Q: The target is a DUF3077 domain-containing protein from Pseudomonas.

Target sequence: MYKVTPNPPNDPNLALDQAQPPSSSLFSVTDDASSEMLIANSYETFSSVTALLLDLSDELTGKQRDVALAIHQLSELSVLLVDKLMARESASTVS

Starting minibinder: NISEKEKKELIKELEKELKKLEKLEKKIKKQPGKGSKAMKELMKLIEINKLMVKMMKALVKMINSNNSKDFEEPIKMLEKAKKLLNQ

Predicted structure:
Amino acid sequence: MYKVTPNPPNDPNLALDQAQPPSSSLFSVTDDASSEMLIANSYETFSSVTALLLDLSDELTGKQRDVALAIHQLSELSVLLVDKLMARESASTVS
Amino acid sequence: NISEKEKKELIKELEKELKKLEKLEKKIKKQPGKGSKAMKELMKLIEINKLMVKMMKALVKMINSNNSKDFEEPIKMLEKAKKLLNQ
């Protein structure tokens, strides 16, 4: 009796690396699932870049600030574009 | 009015973001779907973000510099980023 192992370790902490389990019983891992994770992670990273570039622009003055704000505007566009990509790819997996 | 210590910290933050972008780039290149339209679009956006981080690094290194020629490199990078967006 005392040699019987405890209840099986169904500790959710052991599954921390499963950030995207096979969603909703599809039983297949496709490039779309991995692609959606990469798109989402890119959105988060581009959003971080956008926030950092804006914060840095506030540290600058004159022409340096003008250039930094132009760079920040491009970063905002990149966030918009990856957001549109994310929405488009999510819709194509639902049909 | 930014100290050299503050400049180094800002550059370190920019390098951290650049490393995240490089990791995303590597992951895309390894996946089987890397040739898809969506992944090609994402790679282009990652490359643009890498350019923006590098442009900002150049600007931060110029803080407290009086050399106006230093703006030529960031401006060239900005034009490159705009061209990539138009593809």
């Amino acid at each position: 009796m005392y040699k019987v192992t405890p209840n099986p370790p169904n500790d959710p902490n052991l599954a921390l690396d499963q950030a995207q389990p096979p969603s909703s019983s599809l039983f297949s891992v496709t490039d779309d699932a991995s692609s959606e994770m990469l798109i989402a992670n890119s959105y988060e990273t581009f959003s971080s870049v956008t926030a950092l570039l804006l914060d840095l622009s506030d540290e600058l003055t004159g022409k340096q600030r003008d250039v930094a704000l132009a760079i920040h505007q491009l970063s905002e566009l990149s966030v918009l574009l990856v957001d549109k990509l994310m929405a488009r790819e999510s819709a194509s997996t639902v049909s | 009015n930014i100290s050299e210590k503050e400049k180094k910290e800002l550059i370190k933050e920019l390098e951290k973001e650049l490393k995240k972008l490089e990791k995303l780039e590597k992951k895309i290149k390894k996946q089987p779907g890397k040739g898809s339209k969506a992944m090609k679009e994402l790679m282009k956006l990652i490359e643009i973000n890498k350019l923006m981080v590098k442009m900002m690094k150049a600007l931060v290194k110029m803080i407290n510099s009086n050399n106006s020629k230093d703006f030529e490199e960031p401006i060239k990078m900005l034009e490159k980023a705009k061209k990539l967006l138009n593809q």

A: All structures and outcomes here are computed predictions, with nothing measured in a lab.

Q: If the binder carries L59F, is it predicted to bind more strongly than the starting design, our first template?

A: No, predicted binding weakens sharply. Leu59, in the binder's second helix, rests against target Val67 and Ala68, while phenylalanine keeps only Val67. The rigid ring probably fits this spot less well than leucine does.

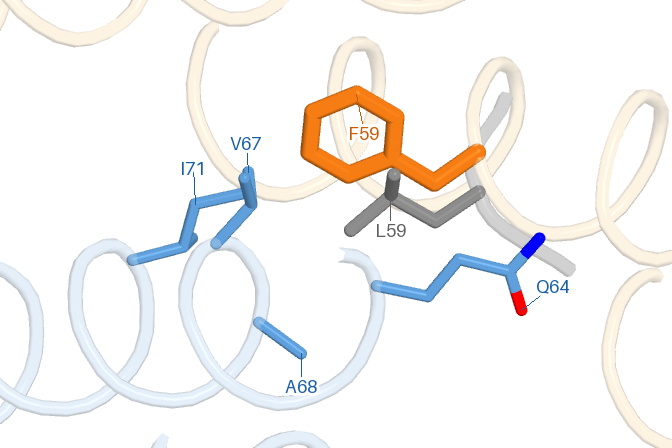
Close-up of L59F, with the old side chain gray, the new one orange, and target Gln64, Val67, Ala68 and Ile71 blue. Throughout, dashed lines are the polar contacts of just the one model drawn; only those that persist from model to model count as bonds in the text.

Q: Is the N49I design predicted to be a stronger binder than the template, or a weaker one?

A: Neither; it comes out about equal, so Asn49 stays. This second-helix asparagine touches target Phe46 and hydrogen bonds to Ser78. In a shifted pose, isoleucine loses that bond but meets target Phe46, Val49 and Ser75. The added nonpolar contact may offset the lost polar one.

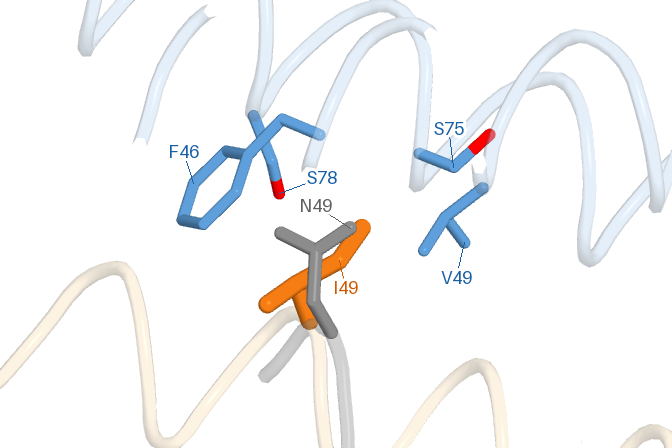
N49I with target Phe46, Val49, Ser75 and Ser78.

Q: In the model, does M39H tighten or loosen the complex?

A: It loosens it greatly. Binder Met39, in the second helix, lies against target Ser35 and Ile39, whereas histidine finds no stable partner. The binder shifts, bringing its Lys37 near the like-charged target Arg88. A polar ring seems a poor substitute for a flexible, greasy chain here.

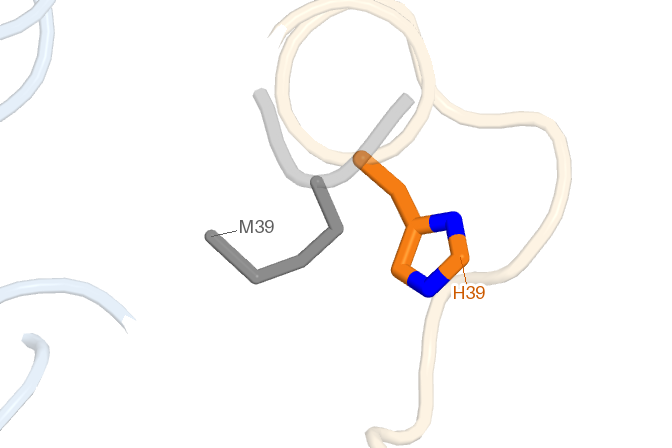
M39H, with the old binder laid onto the new pose and no target residue close enough to draw.

Q: Is L45R expected to outperform the template at binding?

A: No, it is predicted to do far worse. Leu45, in the binder's second helix, sits among target Phe46, Leu81 and Val82. With arginine, the binder cannot be placed reliably, so its contacts are unknown. The likely cost is burying a charge in a hydrophobic patch.

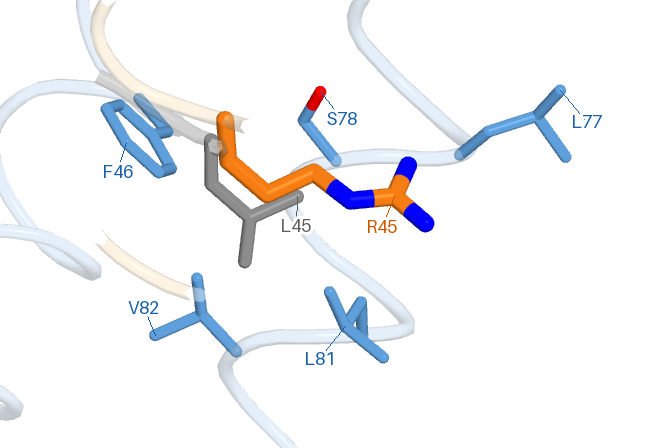
L45R with target Phe46, Leu77, Ser78, Leu81 and Val82.

Q: Would L59W make the predicted binding stronger?

A: No, it stays about the same, and the swap is not kept. Where leucine meets target Val67 and Ala68, tryptophan meets Leu38, Ile39 and Leu85, at the opposite end of the target's site. The binder has taken a very different pose, so the tie is no evidence that a large ring fits the original spot.

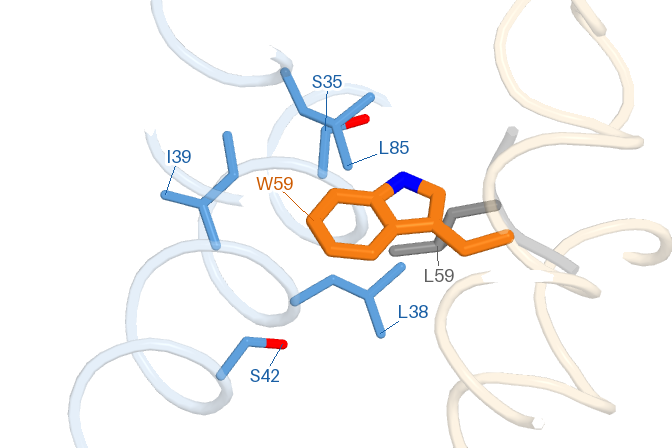
L59W, with the old binder laid onto the new pose, beside target Ser35, Leu38, Ile39, Ser42 and Leu85.

Q: Which better describes L42F in the predictions, a stronger binder or a weaker one?

A: A much weaker one. Binder Leu42, in the second helix, nestles among target Leu38, Ile39, Ser42 and Leu85. Phenylalanine keeps those partners, but the pose moves. The contacts alone don't explain the drop; perhaps the ring is too bulky to let the helices seat properly.

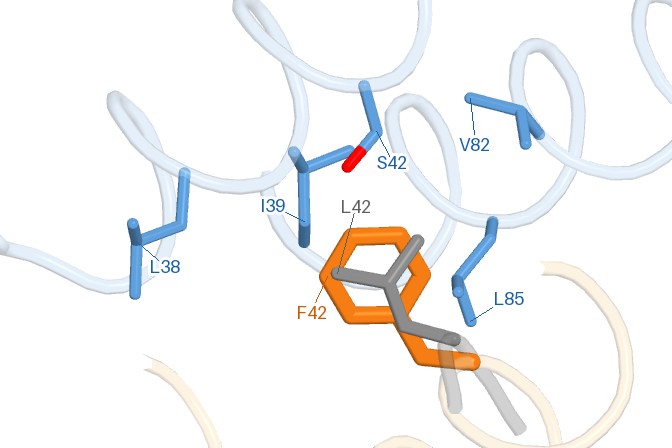
L42F with target Leu38, Ile39, Ser42, Val82 and Leu85.

Q: Does A38K tighten or loosen the modelled complex?

A: It loosens it. Ala38, early in the binder's second helix, touches target Glu89, and lysine forms a salt bridge with that same residue. The pairing looks attractive, but it may not repay the cost of pinning down a long side chain and stripping water from the charges.

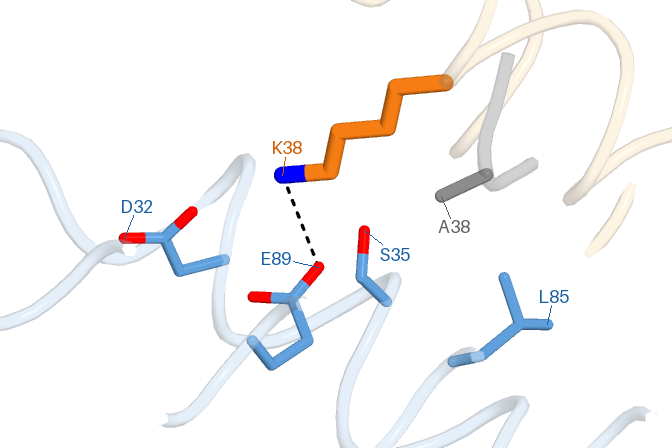
A38K with target Asp32, Ser35, Leu85 and Glu89.

Q: Does E41K beat the template in predicted binding?

A: No, it falls far short. Glu41, in the binder's second helix, forms a salt bridge with target Arg88. Lysine loses it and only grazes target Leu85, and the pose shifts. Either the missing bridge or repulsion between the positive charges could be responsible.

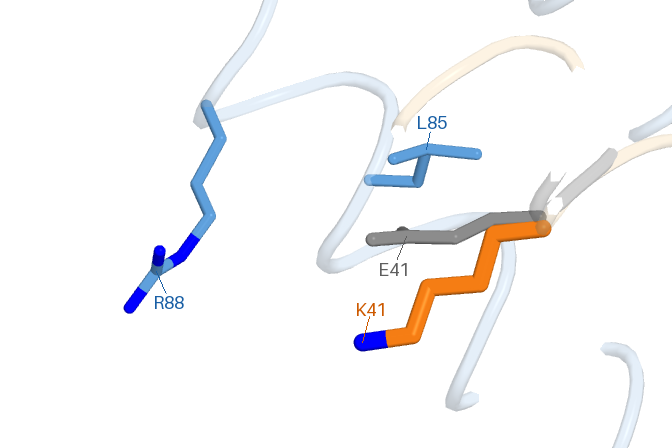
E41K with target Leu85 and Arg88.

Q: If the binder carries K27Q, does its computed binding get stronger?

A: Yes, it does, and this design becomes the template. Both lysine and glutamine at this first-helix position lean on target Leu38. The pose adjusts, so binder Ile28 also reaches that leucine and binder Phe71 gains target Val67. A neutral side chain may sit more comfortably beside a hydrophobic residue, letting the binder settle.

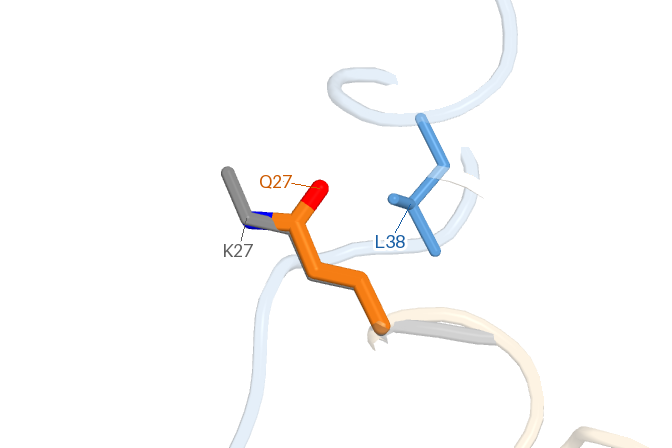
K27Q with target Leu38.

Q: On the K27Q template, does E41L give a stronger or a weaker predicted binder?

A: Neither; the two are about equivalent, and Glu41 stays. Leucine gives up the salt bridge to target Arg88 and just brushes target Leu85, while contacts elsewhere are both gained and lost. The bridge therefore looks dispensable, which suggests that E41K suffers mainly from its positive charge.

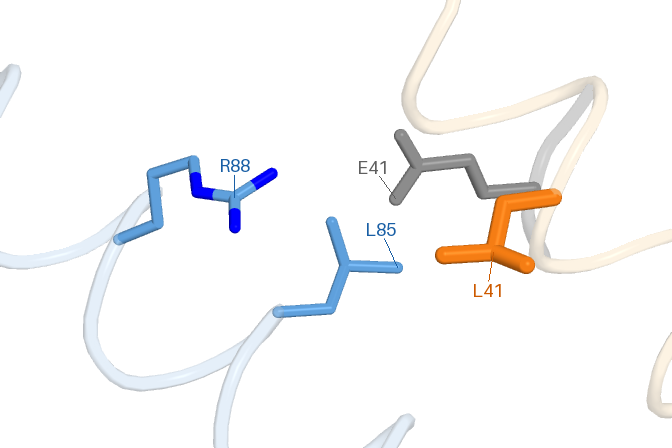
E41L with target Leu85 and Arg88.

Q: In the model, is the complex tighter or looser with Q31L?

A: Much looser. In the template, Gln31, in the loop after the binder's first helix, hydrogen bonds to target Ser35 and the backbone of target Ala33. Leucine's side chain cannot make these bonds and holds no lasting contact. The pose changes, and binder Ile28 and Leu42 both lose target Leu38. The glutamine appears to anchor this end of the interface.

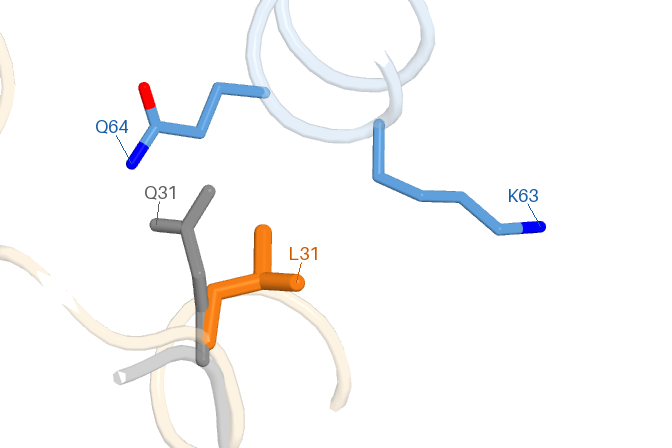
Q31L, with the old binder laid onto the new pose, beside target Lys63 and Gln64.

Q: Is the L10M design predicted to outperform the template?

A: No, they perform alike, so Leu10 remains. This first-helix leucine contacts target Leu56. Methionine preserves that contact and also reaches target Glu59, with no evident benefit. Either hydrophobic chain seems adequate.

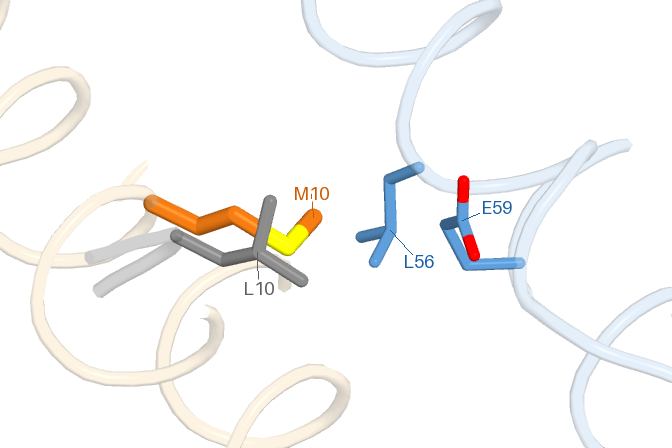
L10M with target Leu56 and Glu59.

Q: Would Q27W strengthen the predicted binding?

A: No, it weakens it greatly. Binder Gln27 touches target Leu38, and tryptophan spreads across target Met37, Leu38 and Asn41. However, binder Gln31 loses its hydrogen bond to target Ser35, and binder Phe71 loses target Val67. The large ring may win its local contacts at the expense of the nearby loop anchor.

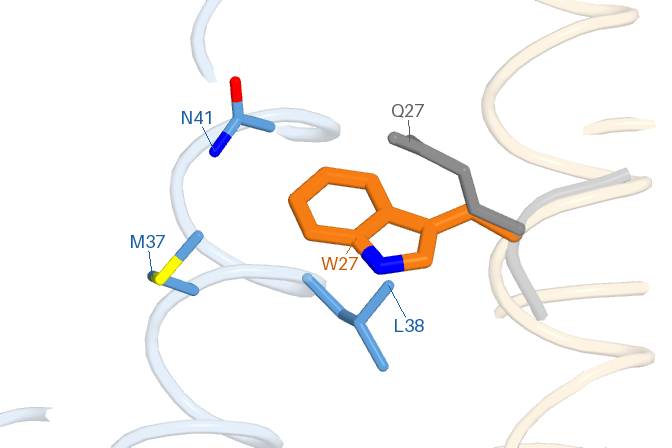
Q27W with target Met37, Leu38 and Asn41.

Q: Is M52I modelled as a stronger binder than the template, or a weaker one?

A: A stronger one, making K27Q/M52I the template. In the binder's second helix, isoleucine meets the same target residues as methionine: Ile71, Leu74 and Ser75. Contacts are traded elsewhere; for example, binder Leu59 gains target Leu56 as binder Leu14 loses it, and binder Met56 exchanges target Ala68 for Leu52. These trades give no clear explanation, but the less flexible isoleucine may fill the site at a smaller cost in lost motion.

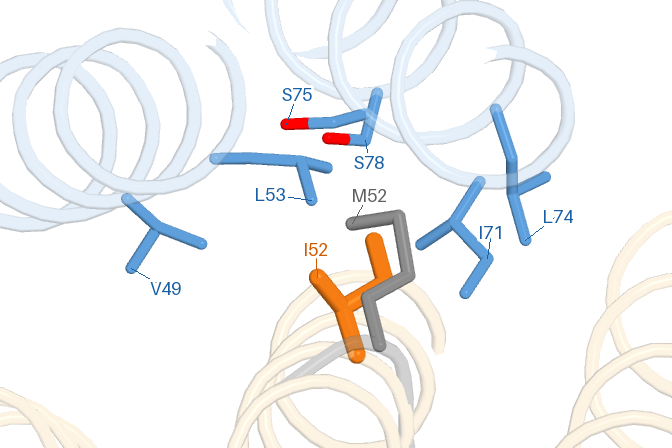
M52I with target Val49, Leu53, Ile71, Leu74, Ser75 and Ser78.

Q: Does N1S tighten or loosen the computed complex?

A: Neither; it holds about as well as before, and the swap is not carried forward. Asn1, at the binder's amino terminus, has no consistent contact with the target, and serine only skims target Glu59. The position probably lies too far out to matter much.

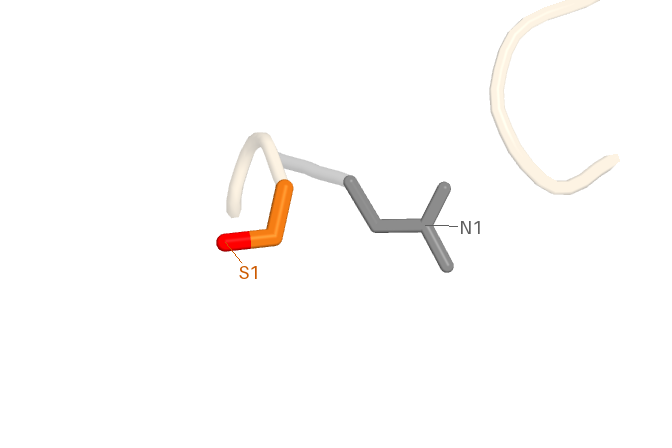
N1S, with no target residue close enough to draw.

Q: Is I63V expected to bind better than the template?

A: No, predicted binding is much the same, so Ile63 stays. It sits in the loop after the binder's second helix, against target Leu60. The shorter valine makes only glancing contact with target Leu60 and Gln64, which suggests that close packing at this edge is not critical.

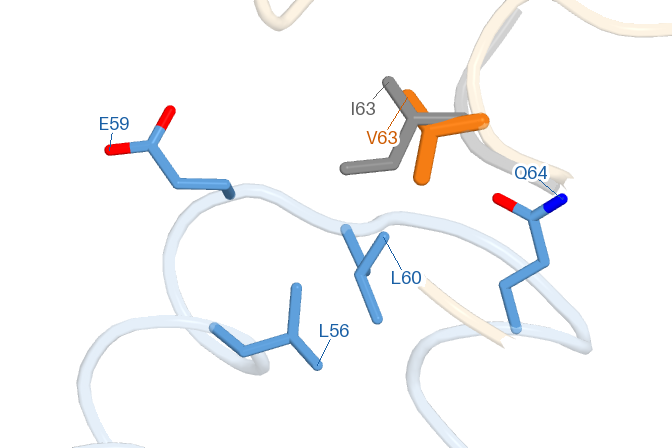
I63V with target Leu56, Glu59, Leu60 and Gln64.

Q: Which design is best overall?

A: K27Q/M52I, which is predicted to bind far better than the starting design and has a confidently modelled interface.

Final sequence: NISEKEKKELIKELEKELKKLEKLEKQIKKQPGKGSKAMKELMKLIEINKLIVKMMKALVKMINSNNSKDFEEPIKMLEKAKKLLNQ

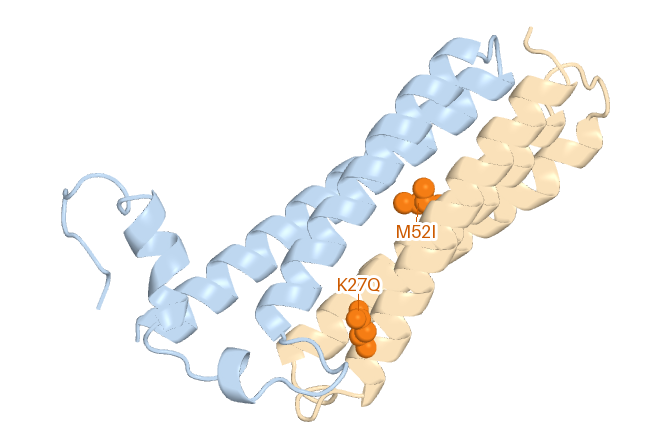
The whole final complex, with the target pale blue, the binder pale orange, and the side chains changed by K27Q/M52I as orange spheres.

Q: What does this target want from a binder?

A: The predictions favor aliphatic side chains of moderate size along the binder's second helix, laid against the target's largely hydrophobic helical face. Binder Met39 and Leu42 cover the area around target Ile39, and binder Leu45 fills the patch of target Phe46, Leu81 and Val82. Farther along, binder position 52 does better with isoleucine than methionine against target Ile71 and Leu74, and binder Leu59 meets target Leu56, Leu60 and Ala68.

Near the end of the binder's first helix, they favor neutral, polar side chains: Gln27 beside target Leu38, and Gln31 in the following loop, hydrogen bonding to target Ala33 and Ser35. Binder positions 1, 10, 49 and 63 tolerate the swaps tried, and position 41 accepts glutamate or leucine.

They disfavor a positive charge at binder positions 38, 41 and 45, phenylalanine at 42 or 59, histidine at 39, tryptophan at 27 and leucine at 31. An extra contact or a new salt bridge does not by itself improve predicted binding; side chains that fit the hydrophobic face and preserve the loop's hydrogen bonds appear to matter more.